Editing a minibinder against an RsbRD N-terminal domain protein

The target is a bacterial RsbT co-antagonist protein RsbRD N-terminal domain-containing protein, possibly just one domain of it: MTLETKLAERKEELSEKWADLILQTYPKETQKIWGRQKDRFQNPVGAAIVEATRELLELIIQWQDADKIAAELDRLIRIRSVQDFTPSQAISFVFLLKKLFRDEFFSTMKADGALEDLLRFEAKIDNLAMMSFDIYSKGREQIFRLRVDEVKRAQSSLLRKAGLVADVTVEPSTD

The starting design is a minibinder of 64 residues: SKLKRQLFLTLIIVLEDEIEKIPGFDMEEIKRRAFSPNLDLEEFFKEVGFPKEKRKFAKKILSQ

Backbone model:
Amino acid sequence: MTLETKLAERKEELSEKWADLILQTYPKETQKIWGRQKDRFQNPVGAAIVEATRELLELIIQWQDADKIAAELDRLIRIRSVQDFTPSQAISFVFLLKKLFRDEFFSTMKADGALEDLLRFEAKIDNLAMMSFDIYSKGREQIFRLRVDEVKRAQSSLLRKAGLVADVTVEPSTD
Amino acid sequence: SKLKRQLFLTLIIVLEDEIEKIPGFDMEEIKRRAFSPNLDLEEFFKEVGFPKEKRKFAKKILSQ
């Protein structure tokens, strides 16, 4: 049985475990809110994390469409990029997948004489980490641009109010 | 606050597909509001017609 077949048979279980590991990277208070309900009505953020890990895991098992892999990574990383994480914390979820696969498959793959398949798959996970770094860096630049744009708007509004005050203080003696 | 801004941006990202269906919605403008000193989530939801079933969760998060 190939590693990809083993992954496909346990895809739902593995994606849930990966999502739980991701949620554990958040503060305990956030975990209470985002981790308790999987219902999209009650917990759209927790549901989005679970859905993203499921879709991403399915895509990396096949490893056939780099653009779709990048798109699902982008969705998950955008959520993490607006948190109070260091860069390493924000992309750490990719290495949690590597840890999960070792915990679940190392002994079995060793006994089957198939460890090379696991190691080769970990090289794919390393590529995900590199993609995640690039996506994260772009997302942080966009957040910073939004902060700068808001400062510029506040300055423009202040300058217009100062001009209006100046206009009022120059009263014509007409009436 | 910083925490309220983070939660607001998170919710907007997660619900992007629903928000994009609202006529006249501009995601860049919505994200910019998170940095405004006058962020009022309830007034924002009413102004743009944000899905009612999502409002309870958003209010719960942002009242933290």

The site on the target combines nonpolar helical residues, including Ile33, Trp34, Pro44, Val45, Ile79, Ile143 and Leu146, with loop residues such as Arg40, Phe41, Gln83 and Asp84. All structures and binding outcomes described here come from computation, and none has been measured. Each design is made from the best one so far, called the reference, and compared with it.

The first design is L7E+F35M, which puts a charge in the binder's helix 1 and removes a ring from helix 2. The starting binder cannot be placed reliably on the target, so neither old residue has known partners. The result is a predicted loss, with no dependable pose to explain it.

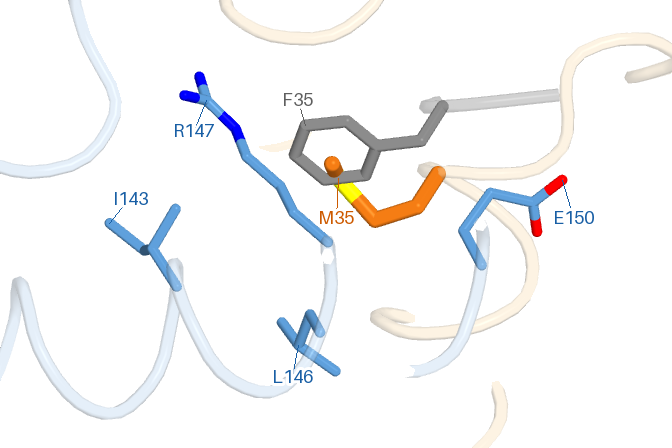
F35M is shown with target Ile143, Leu146, Arg147 and Glu150, the old side chain in gray, the new one in orange and the target's residues in blue. These views use one predicted model apiece and draw its polar contacts as dashes; a bond that most other predictions lack is treated as absent in the text.

K2T replaces a positive side chain near the start of helix 1 with a short polar one. Computed binding stays about level, and the binder's placement remains uncertain.

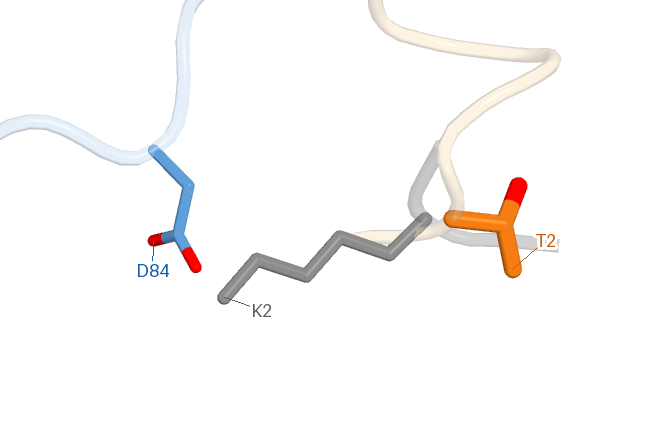
K2T is shown with target Asp84.

R32P+E53R puts a proline in helix 2 and reverses a charge in helix 4. The pair is predicted to diminish binding. Proline often disrupts helices, but with two edits and no settled pose, that is only a possible cause.

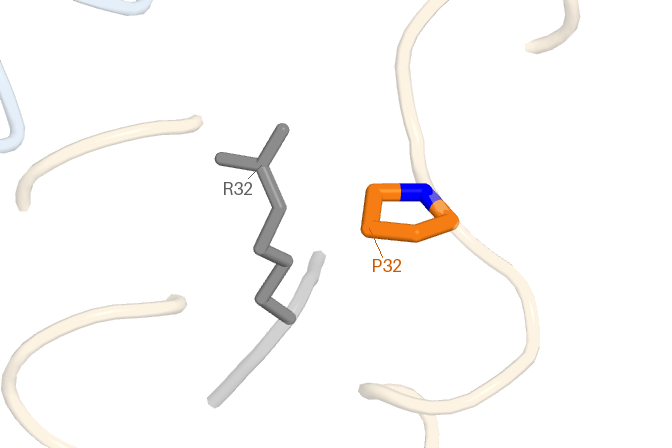
R32P is shown with the old binder laid onto the new pose and no target residue near enough to draw.

K2H+F57I brings histidine into helix 1 and trades a helix 4 ring for a branched side chain. The prediction hardly moves, and there are still no trustworthy contacts to interpret.

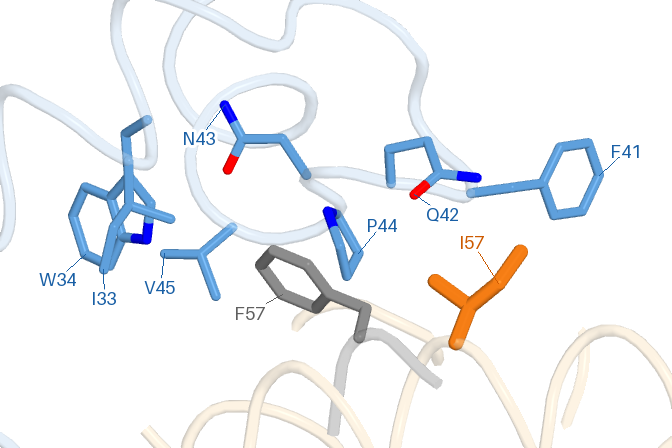
F57I is shown with target Ile33, Trp34 and Phe41 through Val45.

K31F exchanges a lysine in helix 2 for a large nonpolar residue. There is no clear predicted gain or loss, and the added hydrophobic surface does not settle the binder in place.

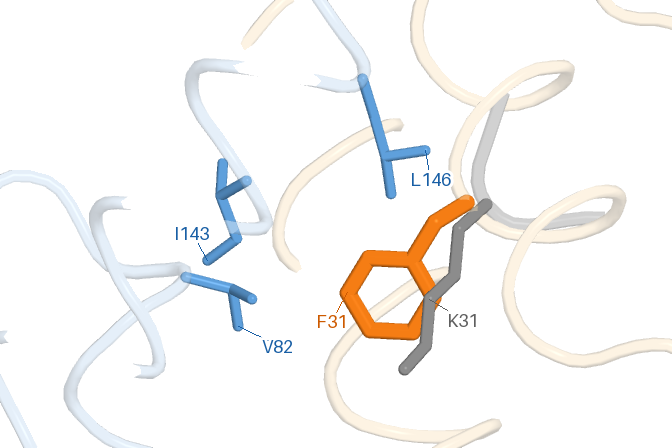
K31F is shown with target Val82, Ile143 and Leu146.

Q6R adds a positive charge to helix 1. Computed binding is essentially unchanged and the pose unresolved, so the starting design remains the reference.

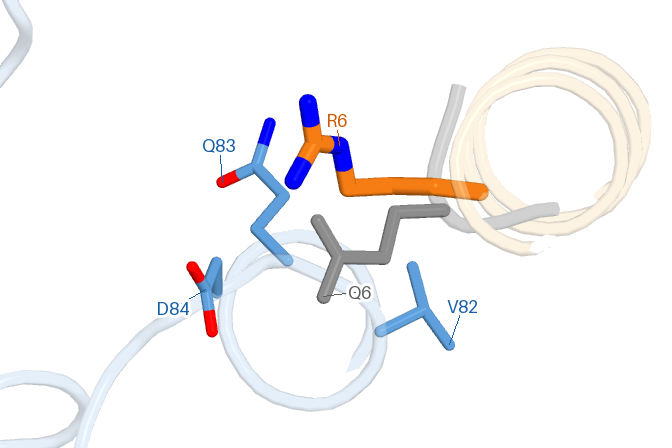
Q6R is shown with target Val82, Gln83 and Asp84.

K54Y exchanges a lysine in helix 4, again without known partners, for an aromatic residue. Computed binding goes up sharply, and this design becomes the reference. The binder now takes a defined position, with its Tyr54 against target Arg40, Phe41 and Pro44. Aromatic rings fit well against phenylalanine and proline, so tyrosine probably supplies an anchor that flexible, charged lysine could not.

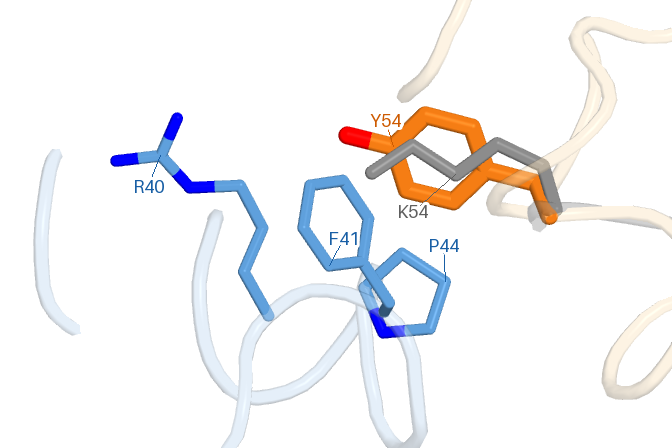
K54Y is shown with target Arg40, Phe41 and Pro44.

R32L+E53R changes binder Arg32, which lies against the similarly charged target Arg153, and binder Glu53, which rests on target Phe41. The modelled interface deteriorates. The new Leu32 touches target Leu146, Glu150 and Arg153, and Arg53 stays on target Phe41, but binder Tyr54 loses target Arg40. Removing an apparent repulsion is not enough here, and neither edit can be blamed alone.

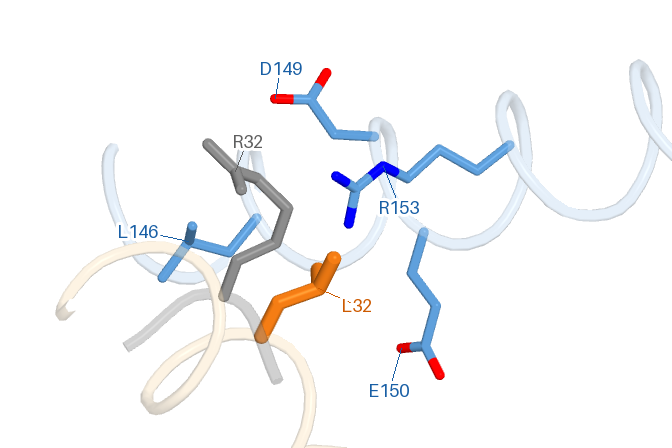
R32L is shown with target Leu146, Asp149, Glu150 and Arg153.

V14L+E53D enlarges binder Val14, which sits among target Pro44, Val45, Ala48 and Ile79, and shortens binder Glu53 beside target Phe41. This is predicted to destabilize the complex. Both new residues keep the same partners. Elsewhere, binder Thr10 gains target Ile79, while binder Ser36 and Tyr54 lose target Glu150 and Arg40, respectively. Leucine may crowd a space suited to valine, although the aspartate could also be responsible.

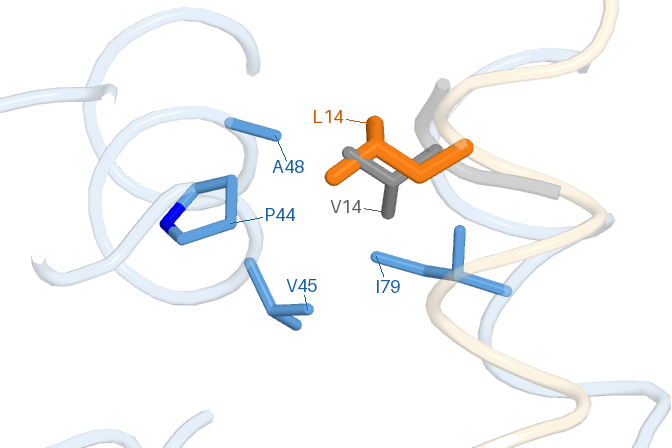
V14L is shown with target Pro44, Val45, Ala48 and Ile79.

K31V+F57Y alters binder Lys31, which only grazes target Leu146, and binder Phe57, which lies against target Ile33, Gln42, Asn43 and Pro44. The modelled interface improves, and both edits join the reference. The new Val31 packs against target Leu146, while Tyr57 keeps the ring's contacts and adds a hydrogen bond to target Trp34. Binder Thr10 also gains target Ile79, and binder Phe35 shifts from target Leu146 to Arg147. The benefit may come from the nonpolar contact, the hydroxyl or both.

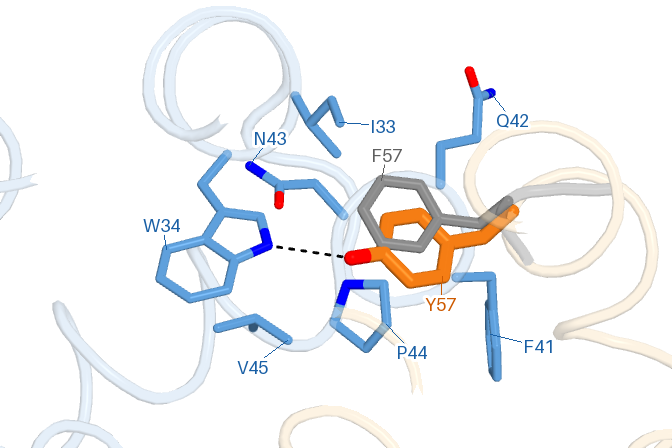
F57Y is shown with target Ile33, Trp34 and Phe41 through Val45.

F35G removes the binder side chain that touches target Ile143 and Arg147. Computed binding goes down. Glycine makes no lasting contact, and despite some gains elsewhere, binder Lys2, Gln6 and Thr10 lose their packing with target Asp84, Gln83 and Ile79, respectively. The missing ring probably matters, and glycine's flexibility may also loosen helix 2.

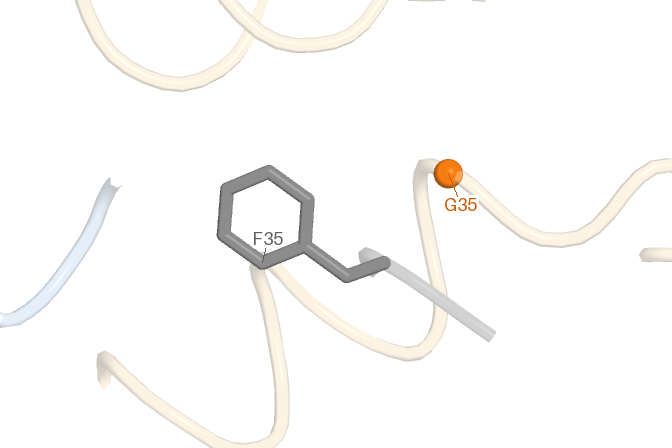
F35G is shown with the old binder laid onto the new pose and no target residue within drawing range.

R32K keeps the charge of binder Arg32, which touches target Leu146 and Glu150 and lies near target Arg153. Predicted binding holds steady, and the edit is not kept. Of those partners, lysine retains only Leu146, which suggests that arginine's other interactions add little on balance.

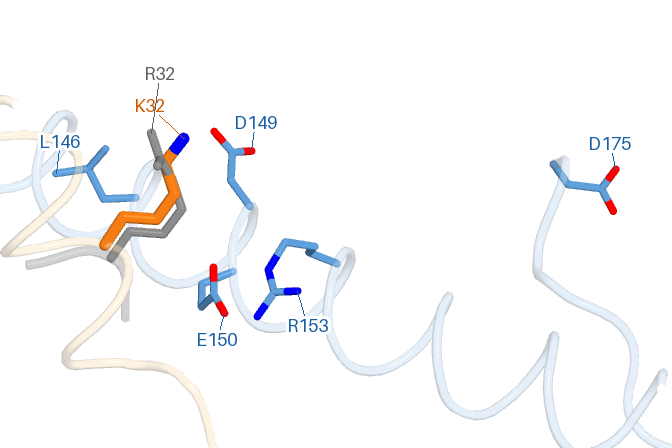
R32K is shown with target Leu146, Asp149, Glu150, Arg153 and Asp175.

E53R, now alone, reverses the charge of the binder residue resting on target Phe41. The modelled interface is about as good as before, so the reference stays. Arginine touches the same ring, probably because either long side chain can offer it a hydrocarbon stretch. This points toward R32L as the cause of the earlier predicted loss, though the reference has changed since then.

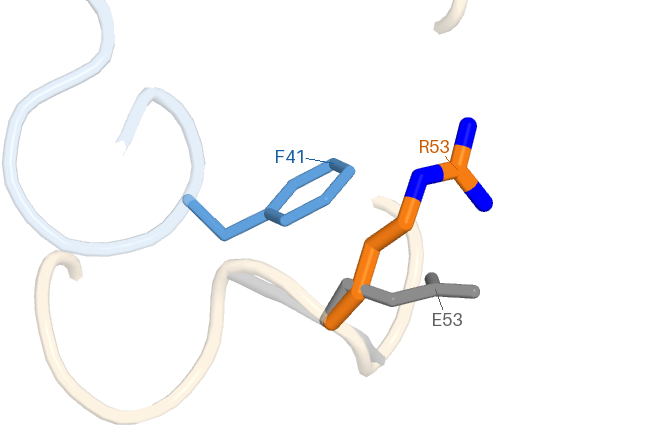
E53R is shown with target Phe41.

E16Q+Y57L changes binder Glu16, which forms a salt bridge with target Arg78, and binder Tyr57, which hydrogen bonds to target Trp34 and touches Ile33, Gln42, Asn43 and Pro44. The predicted loss is large. The new Gln16 holds target Arg78 by a hydrogen bond, while Leu57 touches only target Trp34 and Pro44 and lacks the hydroxyl. Losing tyrosine's broad contact is a plausible cause, but the salt bridge disappears in the same step.

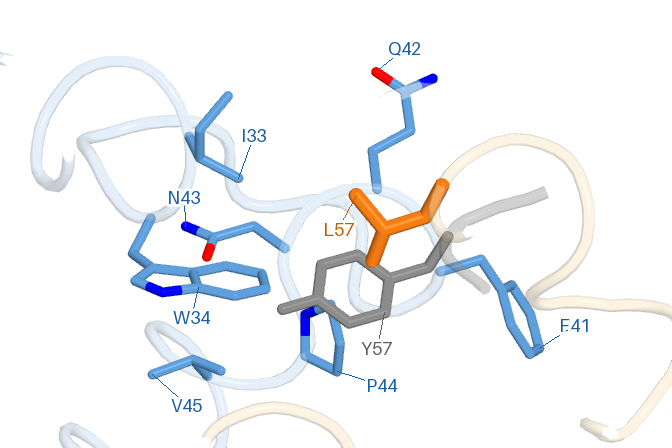
Y57L is shown with target Ile33, Trp34 and Phe41 through Val45.

E28F+I61W puts aromatic residues in place of binder Glu28, salt-bridged to target Arg145, and binder Ile61, which just brushes target Ile33. Computed binding goes down steeply. The binder can no longer be placed with confidence, so no new contacts can be assigned. Either the lost charge pair or the added bulk could be at fault.

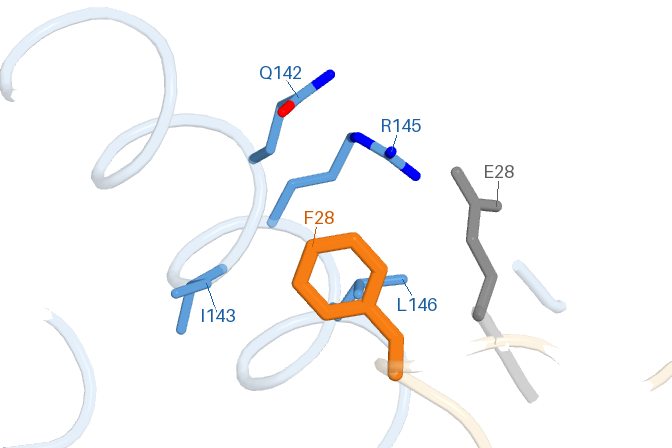
E28F is shown with the variant laid onto the earlier design's pose, beside target Gln142, Ile143, Arg145 and Leu146.

E28F alone replaces the same partner of target Arg145 and leaves binder Ile61 in place. Computed binding is about equal to that of the reference, which is retained. The new Phe28 lies against target Arg145 and Leu146, so packing seems to make up for the salt bridge. The preceding result therefore probably stems from I61W, alone or in combination, perhaps because tryptophan is too bulky there.

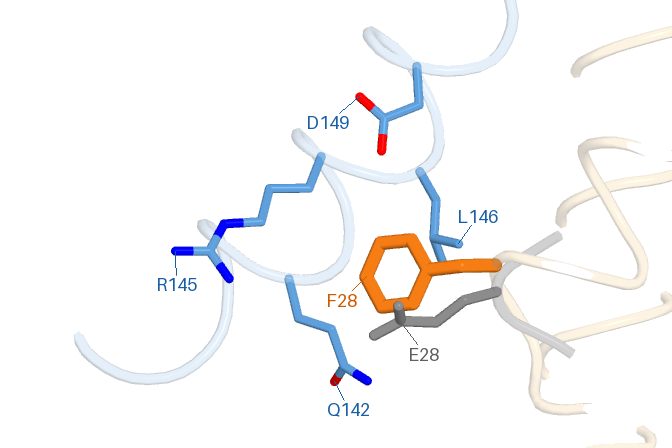
E28F is shown with target Gln142, Arg145, Leu146 and Asp149.

E16Y+I19L replaces binder Glu16, the salt bridge partner of target Arg78, and binder Ile19, which has no persistent target contact. The pair is predicted to boost binding and is carried into the reference. Neither new residue touches the target steadily, so direct contacts do not explain the result. Binder Gln6 now hydrogen bonds to target Gln83, and binder Leu9 and Ile13 reach target Leu146 and Ile143. Meanwhile, binder Glu18 loses its salt bridge to target Arg40, and binder Val31 leaves target Leu146. Helix 1 may be sitting a little differently, through either edit or both.

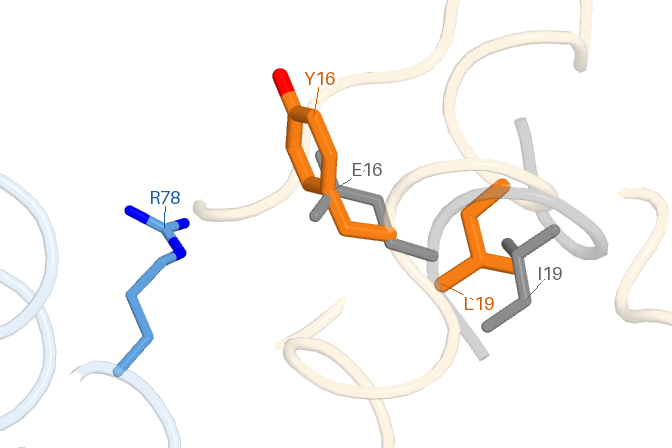
E16Y+I19L is shown with target Arg78.

L7V+V14I shrinks binder Leu7, which touches target Ile33 and Trp34, and enlarges binder Val14 amid target Pro44, Val45, Ala48 and Ile79. The modelled interface deteriorates. The new Val7 keeps its partners, but Ile14 loses target Pro44. Binder Gln6 loses its hydrogen bond to target Gln83, and that of binder Tyr57 moves to the backbone of target Trp34. Both designs that enlarge position 14 bring predicted losses, suggesting a tight space, though neither isolates that edit.

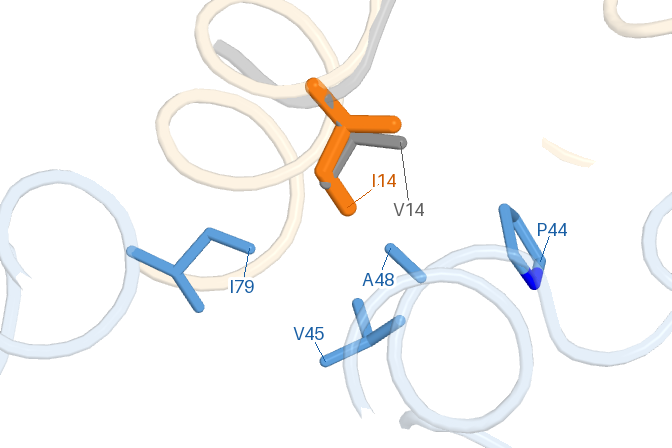
V14I is shown with target Pro44, Val45, Ala48 and Ile79.

The best design overall is E16Y+I19L+K31V+K54Y+F57Y, with a confidently modelled interface and a large predicted gain over the start. Its sequence is: SKLKRQLFLTLIIVLYDELEKIPGFDMEEIVRRAFSPNLDLEEFFKEVGFPKEYRKYAKKILSQ

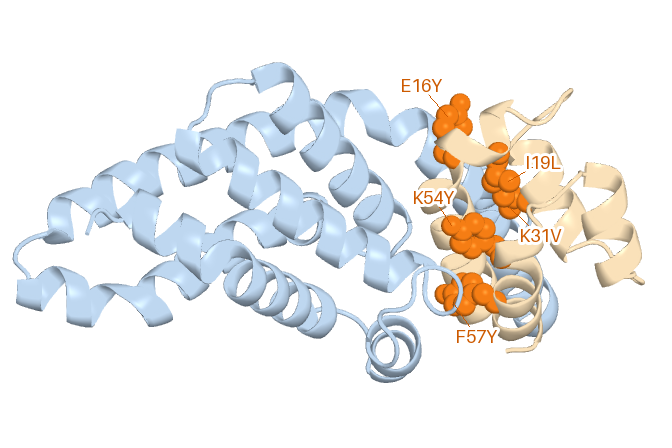
The whole final complex is shown with the target in pale blue, the binder in pale orange and the side chains that differ from the start as orange spheres.

For this target, the predictions favor two aromatic anchors on the binder's helix 4. Tyr54, against target Phe41 and Pro44, has the clearest support because it is introduced alone. Binder Tyr57 covers target Ile33 and Gln42 through Pro44 and hydrogen bonds to target Trp34, though its evidence comes from paired edits. Binder position 53 accepts a long side chain of either charge.

Along helix 1, the favored binder lays Leu7, Leu9, Thr10, Leu11, Ile13 and a compact Val14 across the target's largely nonpolar surface. Its Lys2 and Gln6 supply polar partners for the target loop at Gln83 and Asp84. On helix 2, position 28 can meet target Arg145 with either an acid or a ring, and position 32 accepts arginine or lysine. The salt bridge from binder position 16 appears dispensable.

The predictions argue against glycine at binder position 35. With less certainty, since the edits come in pairs, they also disfavor tryptophan at 61, leucine at 57, proline or leucine at 32, a smaller or charged residue at 7, and enlarging the valine at 14.